The target was an N-acetyltransferase domain-containing protein from Gammaproteobacteria. Its modelled site for the binder, a 126-residue nanobody, was a largely helical surface with adjoining strands and loops.

Target sequence: MKLFTAQLQDVQKILPLYLGYRAFYQVDESAEKAEKFLTERMRNHESVIYFVEKDGMPVGFAQLYPLFCSLEMKRIWLLYDLFVAPEARKEGVAQMLLARADQLATETDSAFIMLSTATDNVRAQALYEKEGYVRDTQFFVYNKMVS

Starting nanobody: EVQLVESGGGVVQPGGSLRLSCAASGFTADDYFDHWVRQAPGKGPEWVSSILHNGKTTLYADSVKGRFTISRDNSKNTLYLQMNSLRPEDTALYYCARTDFTRVQDTGGPEFYTYSSQGTLVTVSS

In silico complex, binder last:
Amino acid sequence: MKLFTAQLQDVQKILPLYLGYRAFYQVDESAEKAEKFLTERMRNHESVIYFVEKDGMPVGFAQLYPLFCSLEMKRIWLLYDLFVAPEARKEGVAQMLLARADQLATETDSAFIMLSTATDNVRAQALYEKEGYVRDTQFFVYNKMVS
Amino acid sequence: EVQLVESGGGVVQPGGSLRLSCAASGFTADDYFDHWVRQAPGKGPEWVSSILHNGKTTLYADSVKGRFTISRDNSKNTLYLQMNSLRPEDTALYYCARTDFTRVQDTGGPEFYTYSSQGTLVTVSS
Repeated sequence: MKLFTAQLQDVQKILPLYLGYRAFYQVDESAEKAEKFLTERMRNHESVIYFVEKDGMPVGFAQLYPLFCSLEMKRIWLLYDLFVAPEARKEGVAQMLLARADQLATETDSAFIMLSTATDNVRAQALYEKEGYVRDTQFFVYNKMVS
Repeated sequence: EVQLVESGGGVVQPGGSLRLSCAASGFTADDYFDHWVRQAPGKGPEWVSSILHNGKTTLYADSVKGRFTISRDNSKNTLYLQMNSLRPEDTALYYCARTDFTRVQDTGGPEFYTYSSQGTLVTVSS
């Protein structure tokens, strides 16, 4: 298995994996929107995607968005998407993707990586804790729907 | 039991055309992508093309855009690859694959399962 940094020419190759991760019923409409979204974020340097191939097919990917932490006056990364096919999880693909994210943070002199996971997703929680992530217990995240 | 069975490989001269078929059986998922992947002698596998189950979204590697056309016949559950303007570098074992999407409760997201065929040889030579 081999890990790649996605380039613009890779968007169409990773799109089936990305769409399946999103579980959309109207994939045709969502496929066009998803391709545009991924392409525009990459073209504008607003995202980084890593993916792992097995037998010429993507079996896992991670998408990170750059942010800033004002208190540290440094870049940080939001690991927004992490998906690994179940059979590839035993082969260390998730660990490969998380290790590459760590490298990205180091390469960019970043303060930290942040993510969110469902409160009932104990498998993901265990993975992140094993990989050195610490659950925040000091701050709430508030969201306001704007439409 | 799920099955993907490809056919249509053979020997063709440069500039020629060939059509590959891949018949699918035993699959139950409603949402999926079908793919063509090739492996040239002495090289690793290379993704060629993908198509969404409804036939409307098609995706191509840069190396084949404009020469290859992926399509489906949903009434026959059959995937096709029309290969035109063939070049010697298109020589490879071609196989089809299907990515089914399945939701599994307790895992917090959709699950992928990719199935692949054994392959059919395409040789482009004079």

All structures and interface effects were computed, not measured. Numbering runs sequentially along each chain, not by an antibody scheme. Each candidate was made from the parent, the best nanobody design up to that point.

## Candidate 1

Serine was put in place of Leu59, which lay against target Gln12, Leu15 and Pro16. In predicted binding, this made the nanobody far inferior to the parent. No reliable pose emerged, probably because a small polar side chain could not cover this largely nonpolar patch.

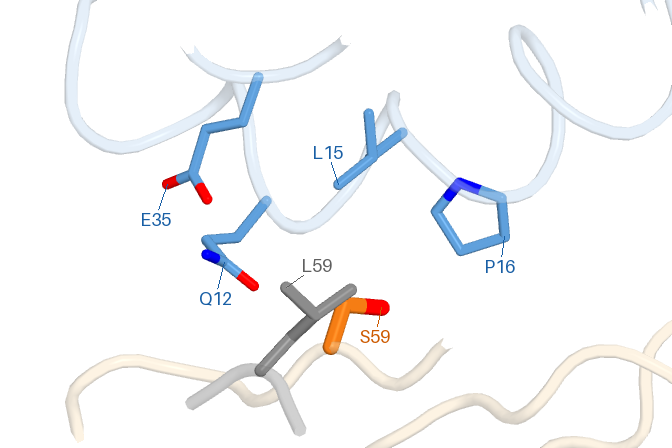
Serine (orange) in place of Leu59 (gray), with target Gln12, Leu15 and Pro16 (blue). These views use one predicted model apiece and draw its polar contacts as dashes; the discussion ignores those that don't recur across predictions.

## Candidate 2

This candidate had tyrosine in place of Leu52, which touched target Val27 and Asp28, and aspartate in place of Val104, which had no steady partner. The pair was predicted to enhance affinity greatly, and the candidate became the parent.

Asp104 formed a salt bridge with target Arg123, while Tyr52 made no lasting contact. Binder Phe101 and Arg103 reached target Leu17 and Phe24, respectively, and binder Pro110 traded target Tyr21 for Phe83. Charge pairing may have helped, but neither change was tested alone.

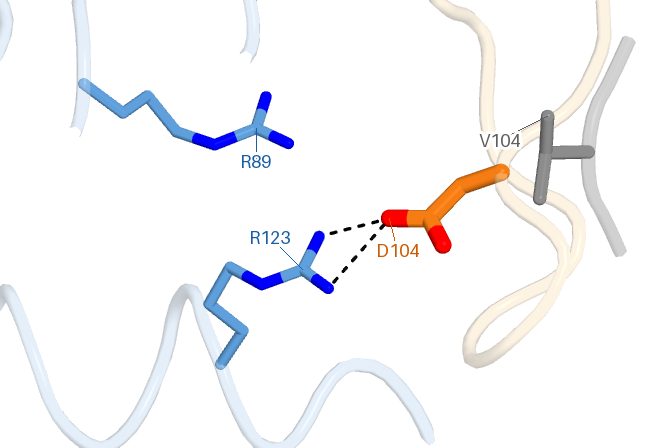
Aspartate in place of Val104, with target Arg89 and Arg123.

## Candidate 3

Valine stood in place of Gly108, which grazed target Phe24. The computed result was poorer binding, and the parent was kept. Val108 met target Asp120 and Asn121, and binder Pro110 regained target Tyr21, but binder Asp104 lost its salt bridge. A branched residue may have restricted a loop shape that glycine allowed.

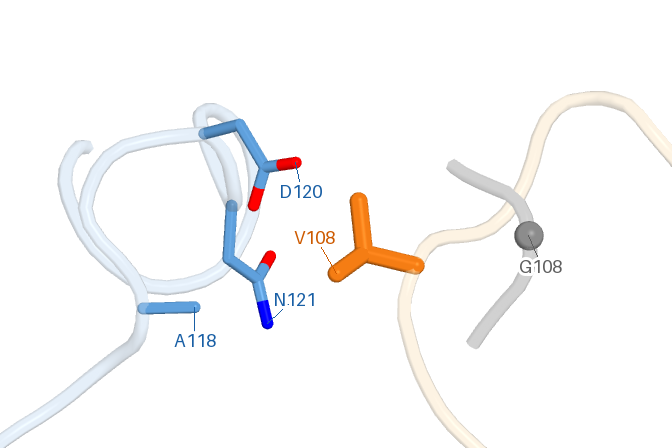
Valine in place of Gly108, with target Ala118, Asp120 and Asn121.

## Candidate 4

The changes were isoleucine in place of Phe33, tyrosine in place of Arg103 and tryptophan in place of Thr107. On the target, Phe33 had covered Pro16 and Leu19, Arg103 had rested on Phe24, and Thr107 had brushed Asn121 and Arg123. The candidate was modelled as a far weaker binder than the parent and was set aside. Without a dependable pose, the contacts could not identify a cause.

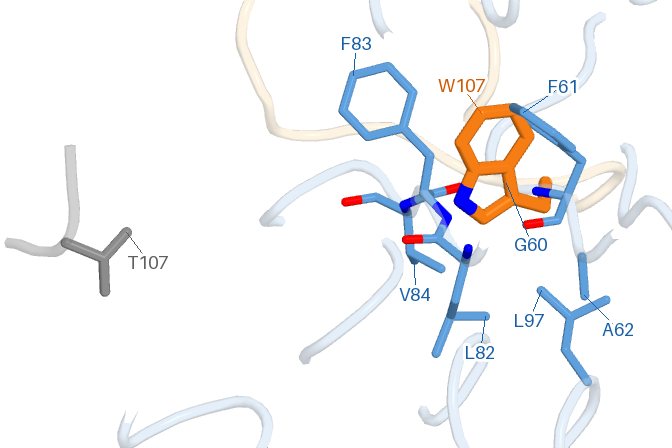
Tryptophan in place of Thr107, overlaid on the parent's pose, with target residues including Phe61, Phe83 and Val84.

## Candidate 5

Aspartate went in place of Arg103, the neighbour of target Phe24. Compared with the parent, this was predicted to reduce affinity sharply. Asp103 had no steady partner, and binder Pro110 left target Phe83, although binder Pro45 gained target Gly56. Aspartate was probably too short to lie across the aromatic ring as arginine could.

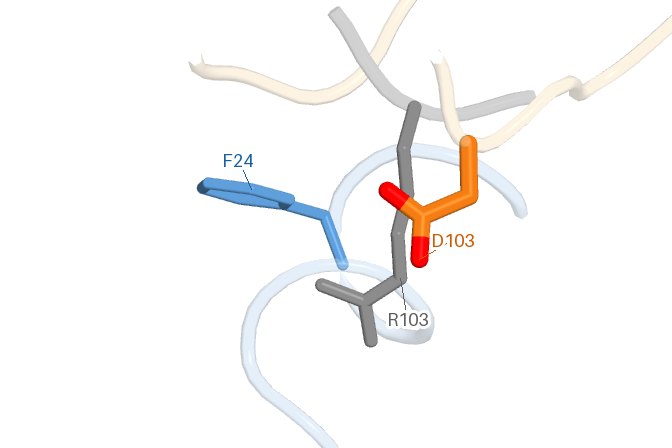
Aspartate in place of Arg103, with target Phe24.

## Candidate 6

This candidate carried aspartate in place of Phe101 and arginine in place of both Gly108 and Pro110. On the target, Phe101 had contacted Leu17 and Gly20, Gly108 had skimmed Phe24, and Pro110 had sat against Phe24 and Phe83. The prediction was much poorer binding, with no trustworthy pose. Bringing charges onto a hydrophobic surface was a plausible cause, though the changes were not separated.

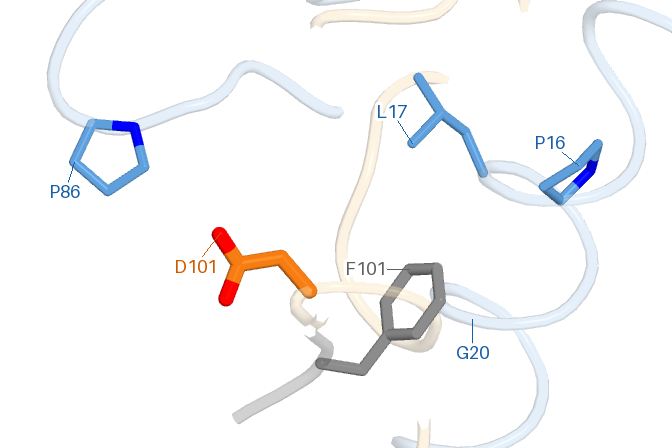
Aspartate in place of Phe101, overlaid on the parent's pose, with target Pro16, Leu17 and Gly20.

## Candidate 7

Tyrosine was put in place of both Phe33 and His35, and valine in place of Phe112. The first two had shared target Pro16, also touching Leu19 and Met57, respectively; Phe112 had nestled among target Leu17, Val59, Phe83, Val84 and Ala85. In expected binding, the candidate fell far below the parent and could not be placed reliably. Crowding around target Pro16, or an underfilled hydrophobic patch, may have contributed.

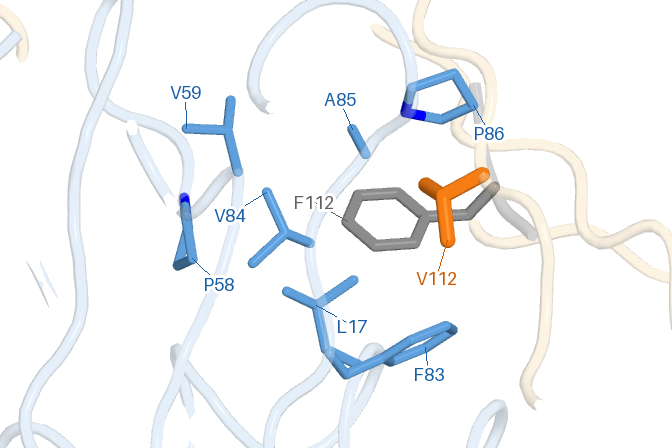
Valine in place of Phe112, overlaid on the parent's pose, with target Leu17, Val59 and Phe83.

## Candidate 8

Threonine in place of Arg103, which lay on target Phe24, accompanied isoleucine in place of Phe112, which filled the patch around target Leu17 and Phe83. Together they were predicted to lower affinity greatly relative to the parent.

The pose shifted, Thr103 held no contact, and Ile112 only grazed target Leu17, Ala85, Pro86 and Glu87. Binder Phe101, Pro110 and Glu111 lost target Leu17, Phe83 and Arg89, respectively. The smaller side chains perhaps failed to seat the loop.

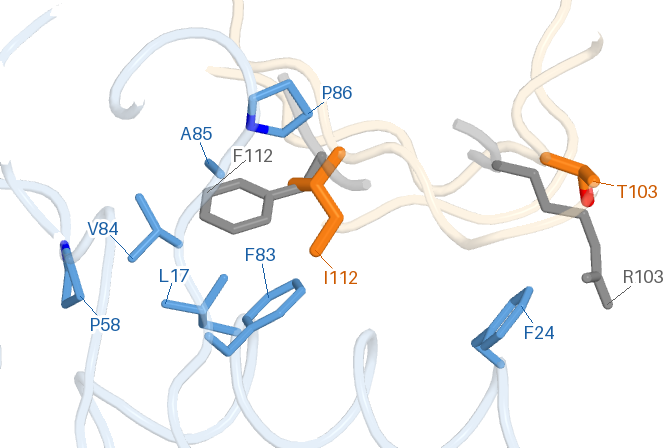
Isoleucine in place of Phe112 and threonine in place of Arg103, with target Leu17, Phe24 and Phe83.

## Candidate 9

Aspartate stood in place of Thr107, which lightly touched target Asn121 and Arg123. The computed outcome was poorer binding, so the parent stayed. Asp107 nevertheless lay against target Arg123 and formed salt bridges with it and Arg89. These contacts did not explain the loss, though competition with nearby binder acids was possible.

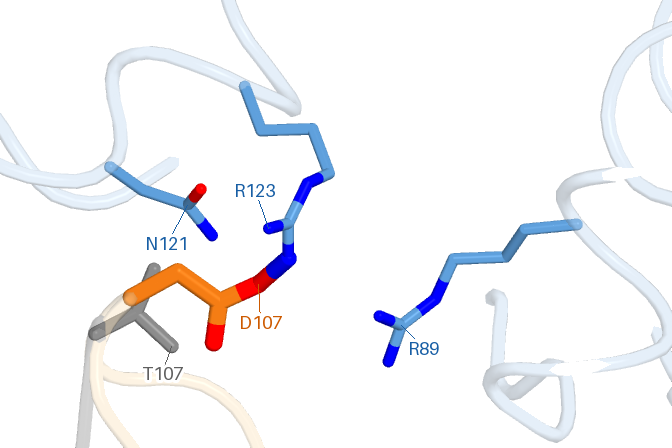
Aspartate in place of Thr107, with target Arg89, Asn121 and Arg123.

## Candidate 10

The sole change was isoleucine in place of Phe33, which covered target Pro16 and Leu19. This left the nanobody far inferior to the parent in predicted binding, with no credible pose. Hydrophobicity alone was apparently insufficient where a flat ring could lie against proline. This change could have sufficed for the loss in candidate 4.

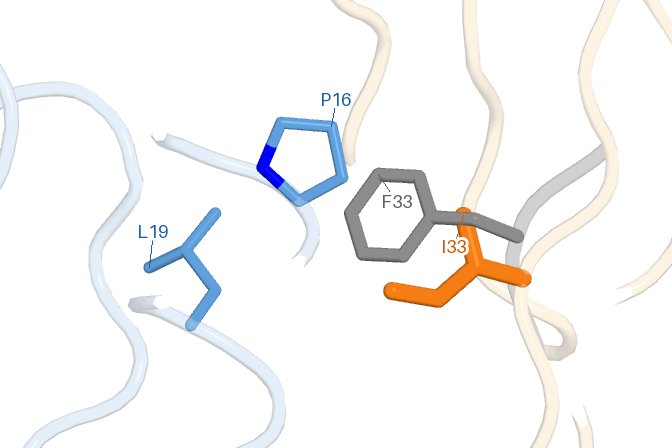
Isoleucine in place of Phe33, with target Pro16 and Leu19.

## Candidate 11

Isoleucine went in place of Thr114, which had no consistent target contact. The change was predicted to enhance affinity and was carried forward. Ile114 settled against target Val59, probably extending the hydrophobic contact made by binder Phe112.

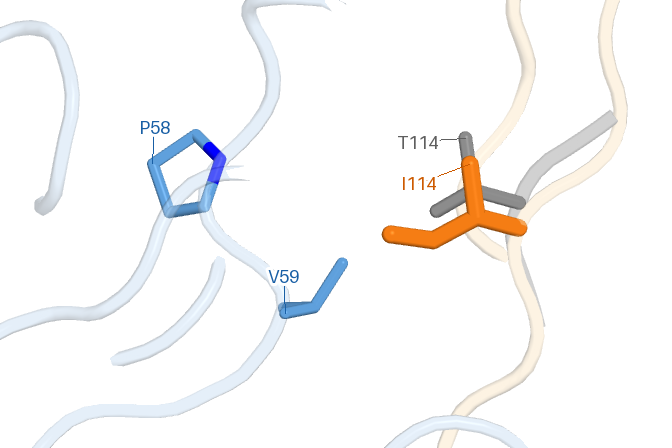
Isoleucine in place of Thr114, with target Pro58 and Val59.

## Candidate 12

This candidate had tyrosine in place of Asp31, leucine in place of Tyr52 and aspartate in place of Gly109. Asp31 and Gly109 had just reached target Ala23 and Phe24, respectively, and Tyr52 had no steady partner. The net prediction was improved binding, and all three changes passed into the parent.

Tyr31 covered target Gly20 and Ala23, whose small size likely left room for a ring. Asp109 took over the salt bridge to target Arg123 from binder Asp104, while the restored Leu52 made no lasting contact. Binder Phe101 gained target Phe24, and binder Pro110 lost target Phe83. No single change could be credited.

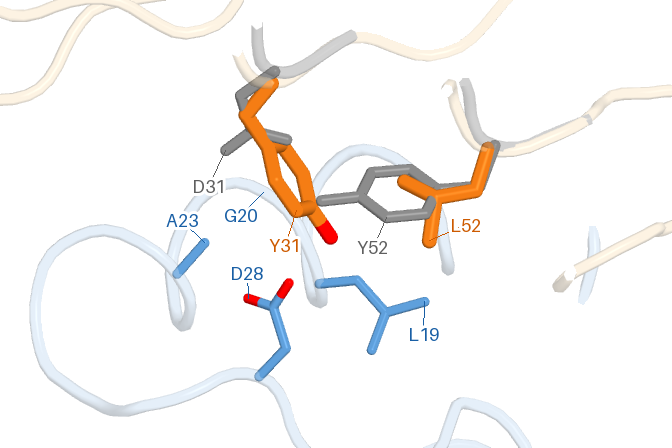
Tyrosine in place of Asp31 and leucine in place of Tyr52, with target Gly20, Ala23 and Asp28.

## Candidate 13

The changes were asparagine in place of Thr57, tyrosine in place of Phe101 and arginine in place of Glu111. On the target, Thr57 had touched Ala31; Phe101 had contacted Leu17, Gly20, Phe24 and Phe83; and Glu111 had rested on Pro86 while pairing with Arg89 and Arg123. In modelled binding, the candidate was inferior to the parent.

Asn57 and Tyr101 added hydrogen bonds to the target backbone at Ala31 and Pro16, respectively. However, Tyr101 lost target Leu17, Arg111 kept only target Pro86, and binder Ile114 left target Val59. Repulsion from the target arginines and looser packing may have outweighed the new bonds.

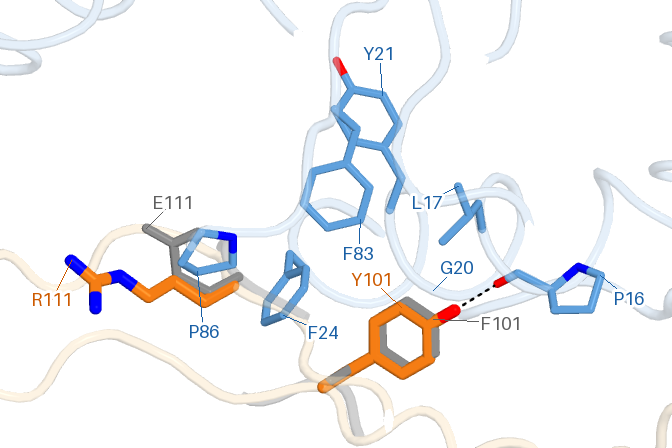
Tyrosine in place of Phe101 and arginine in place of Glu111, with target Pro16, Leu17, Phe24 and Pro86.

## Candidate 14

Phenylalanine was put in place of Tyr31, tyrosine in place of Leu59 and aspartate in place of Phe101. On the target, Tyr31 had covered Gly20 and Ala23; Leu59 had met Gln12, Leu15 and Pro16; and Phe101 had spanned Leu17, Gly20, Phe24 and Phe83. Affinity was predicted to drop far below the parent's, and no reliable pose was found. As in candidate 6, a buried Asp101 was suspect, though bulk at binder position 59 could also have mattered.

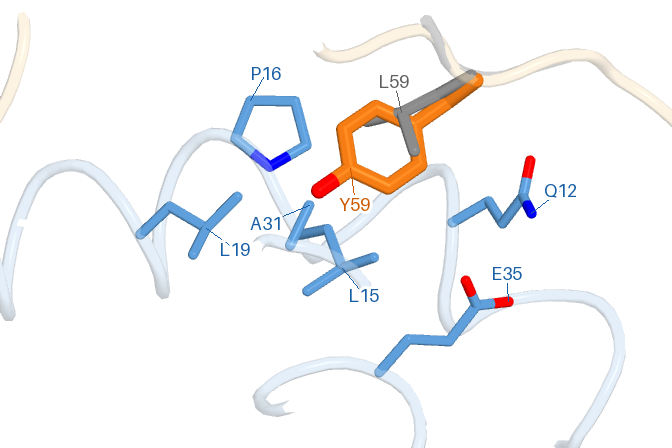
Tyrosine in place of Leu59, overlaid on the parent's pose, with target Gln12, Leu15 and Pro16.

## Candidate 15

Glutamate in place of Asp109 came with threonine in place of Glu111. Both old residues had paired with target Arg123, and Glu111 had also engaged target Arg89 and Pro86. On balance, computed binding was about the same, and the parent was retained. Glu109 kept the bridge to target Arg123, while Thr111 only lay against target Pro86. The salt bridges of Glu111 thus seemed dispensable in this combination.

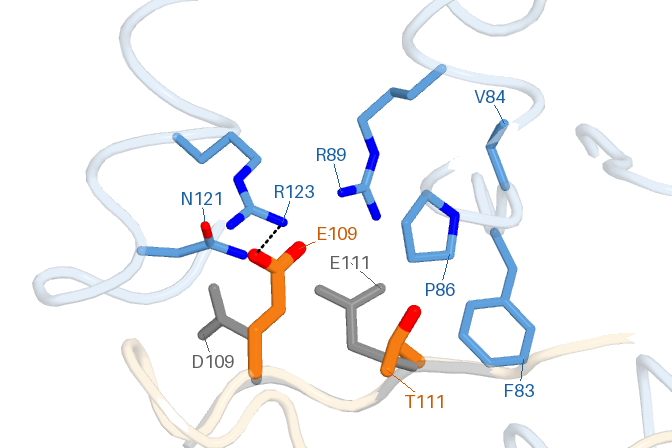
Threonine in place of Glu111 and glutamate in place of Asp109, with target Pro86, Arg89 and Arg123.

## Candidate 16

Isoleucine stood in place of Thr57, which touched target Ala31. Predicted binding was on par with the parent, and the change was not kept. Ile57 made the same contact, suggesting that either branched side chain served.

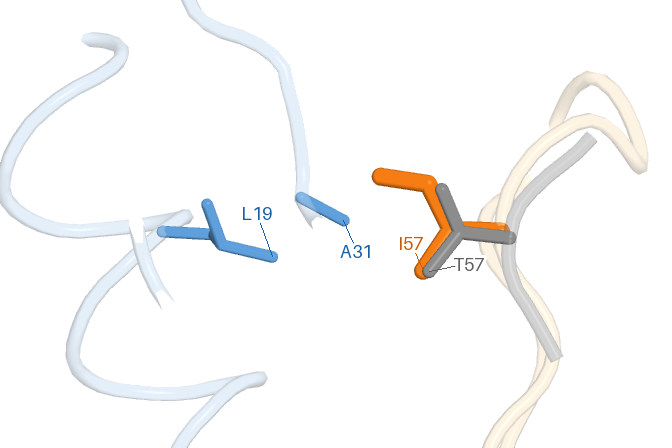
Isoleucine in place of Thr57, with target Leu19 and Ala31.

## Candidate 17

This candidate had tryptophan in place of His53 and glutamate in place of Asp100; neither old residue steadily contacted the target. The pair was predicted to roughly preserve affinity, and the parent stood. The new residues also found no regular partner, which probably explained the indifference.

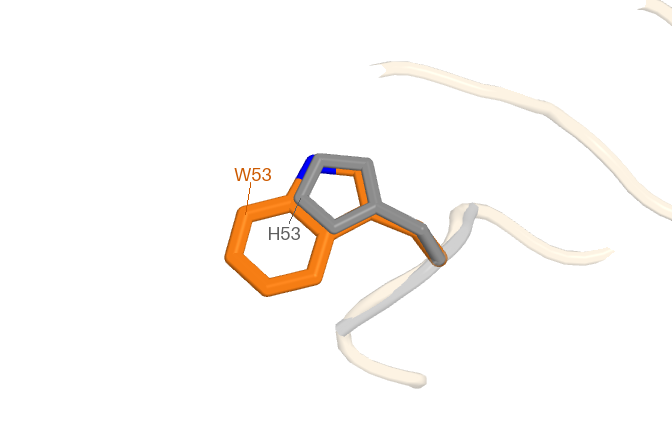
Tryptophan in place of His53, with no target residue near enough to draw.

## Overall design and target preferences

Candidate 12 was the best design, with predicted binding far better than that of the starting nanobody. It carried tyrosine in place of Asp31, aspartate in place of both Val104 and Gly109, and isoleucine in place of Thr114.

Final nanobody: EVQLVESGGGVVQPGGSLRLSCAASGFTADYYFDHWVRQAPGKGPEWVSSILHNGKTTLYADSVKGRFTISRDNSKNTLYLQMNSLRPEDTALYYCARTDFTRDQDTGDPEFYIYSSQGTLVTVSS

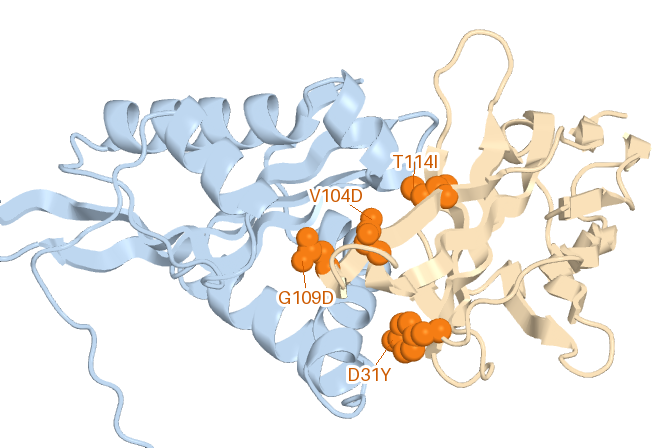
The final complex, with the target pale blue, the binder pale orange and side chains differing from the start as orange spheres.

The predictions favored a closely fitted hydrophobic interface. Single changes supported phenylalanine at binder position 33 and leucine at 59 around target Pro16, a long arginine at 103 against target Phe24, and isoleucine at 114 on target Val59. Combined changes pointed, less directly, to binder Phe101 and Phe112 around target Leu17 and Phe83, binder Tyr31 over target Gly20 and Ala23, and an acid at binder position 104 or 109 facing target Arg123. Binder positions 53, 57 and 100 tolerated some variation.

The predictions disfavored shrinking the central hydrophobic side chains, placing charges on their patches, putting valine in place of binder Gly108 and, probably, setting arginine at binder position 111 beside the target's arginines. Extra polar contacts were no guarantee of improvement: aspartate at binder position 107 added salt bridges yet lowered the expected affinity.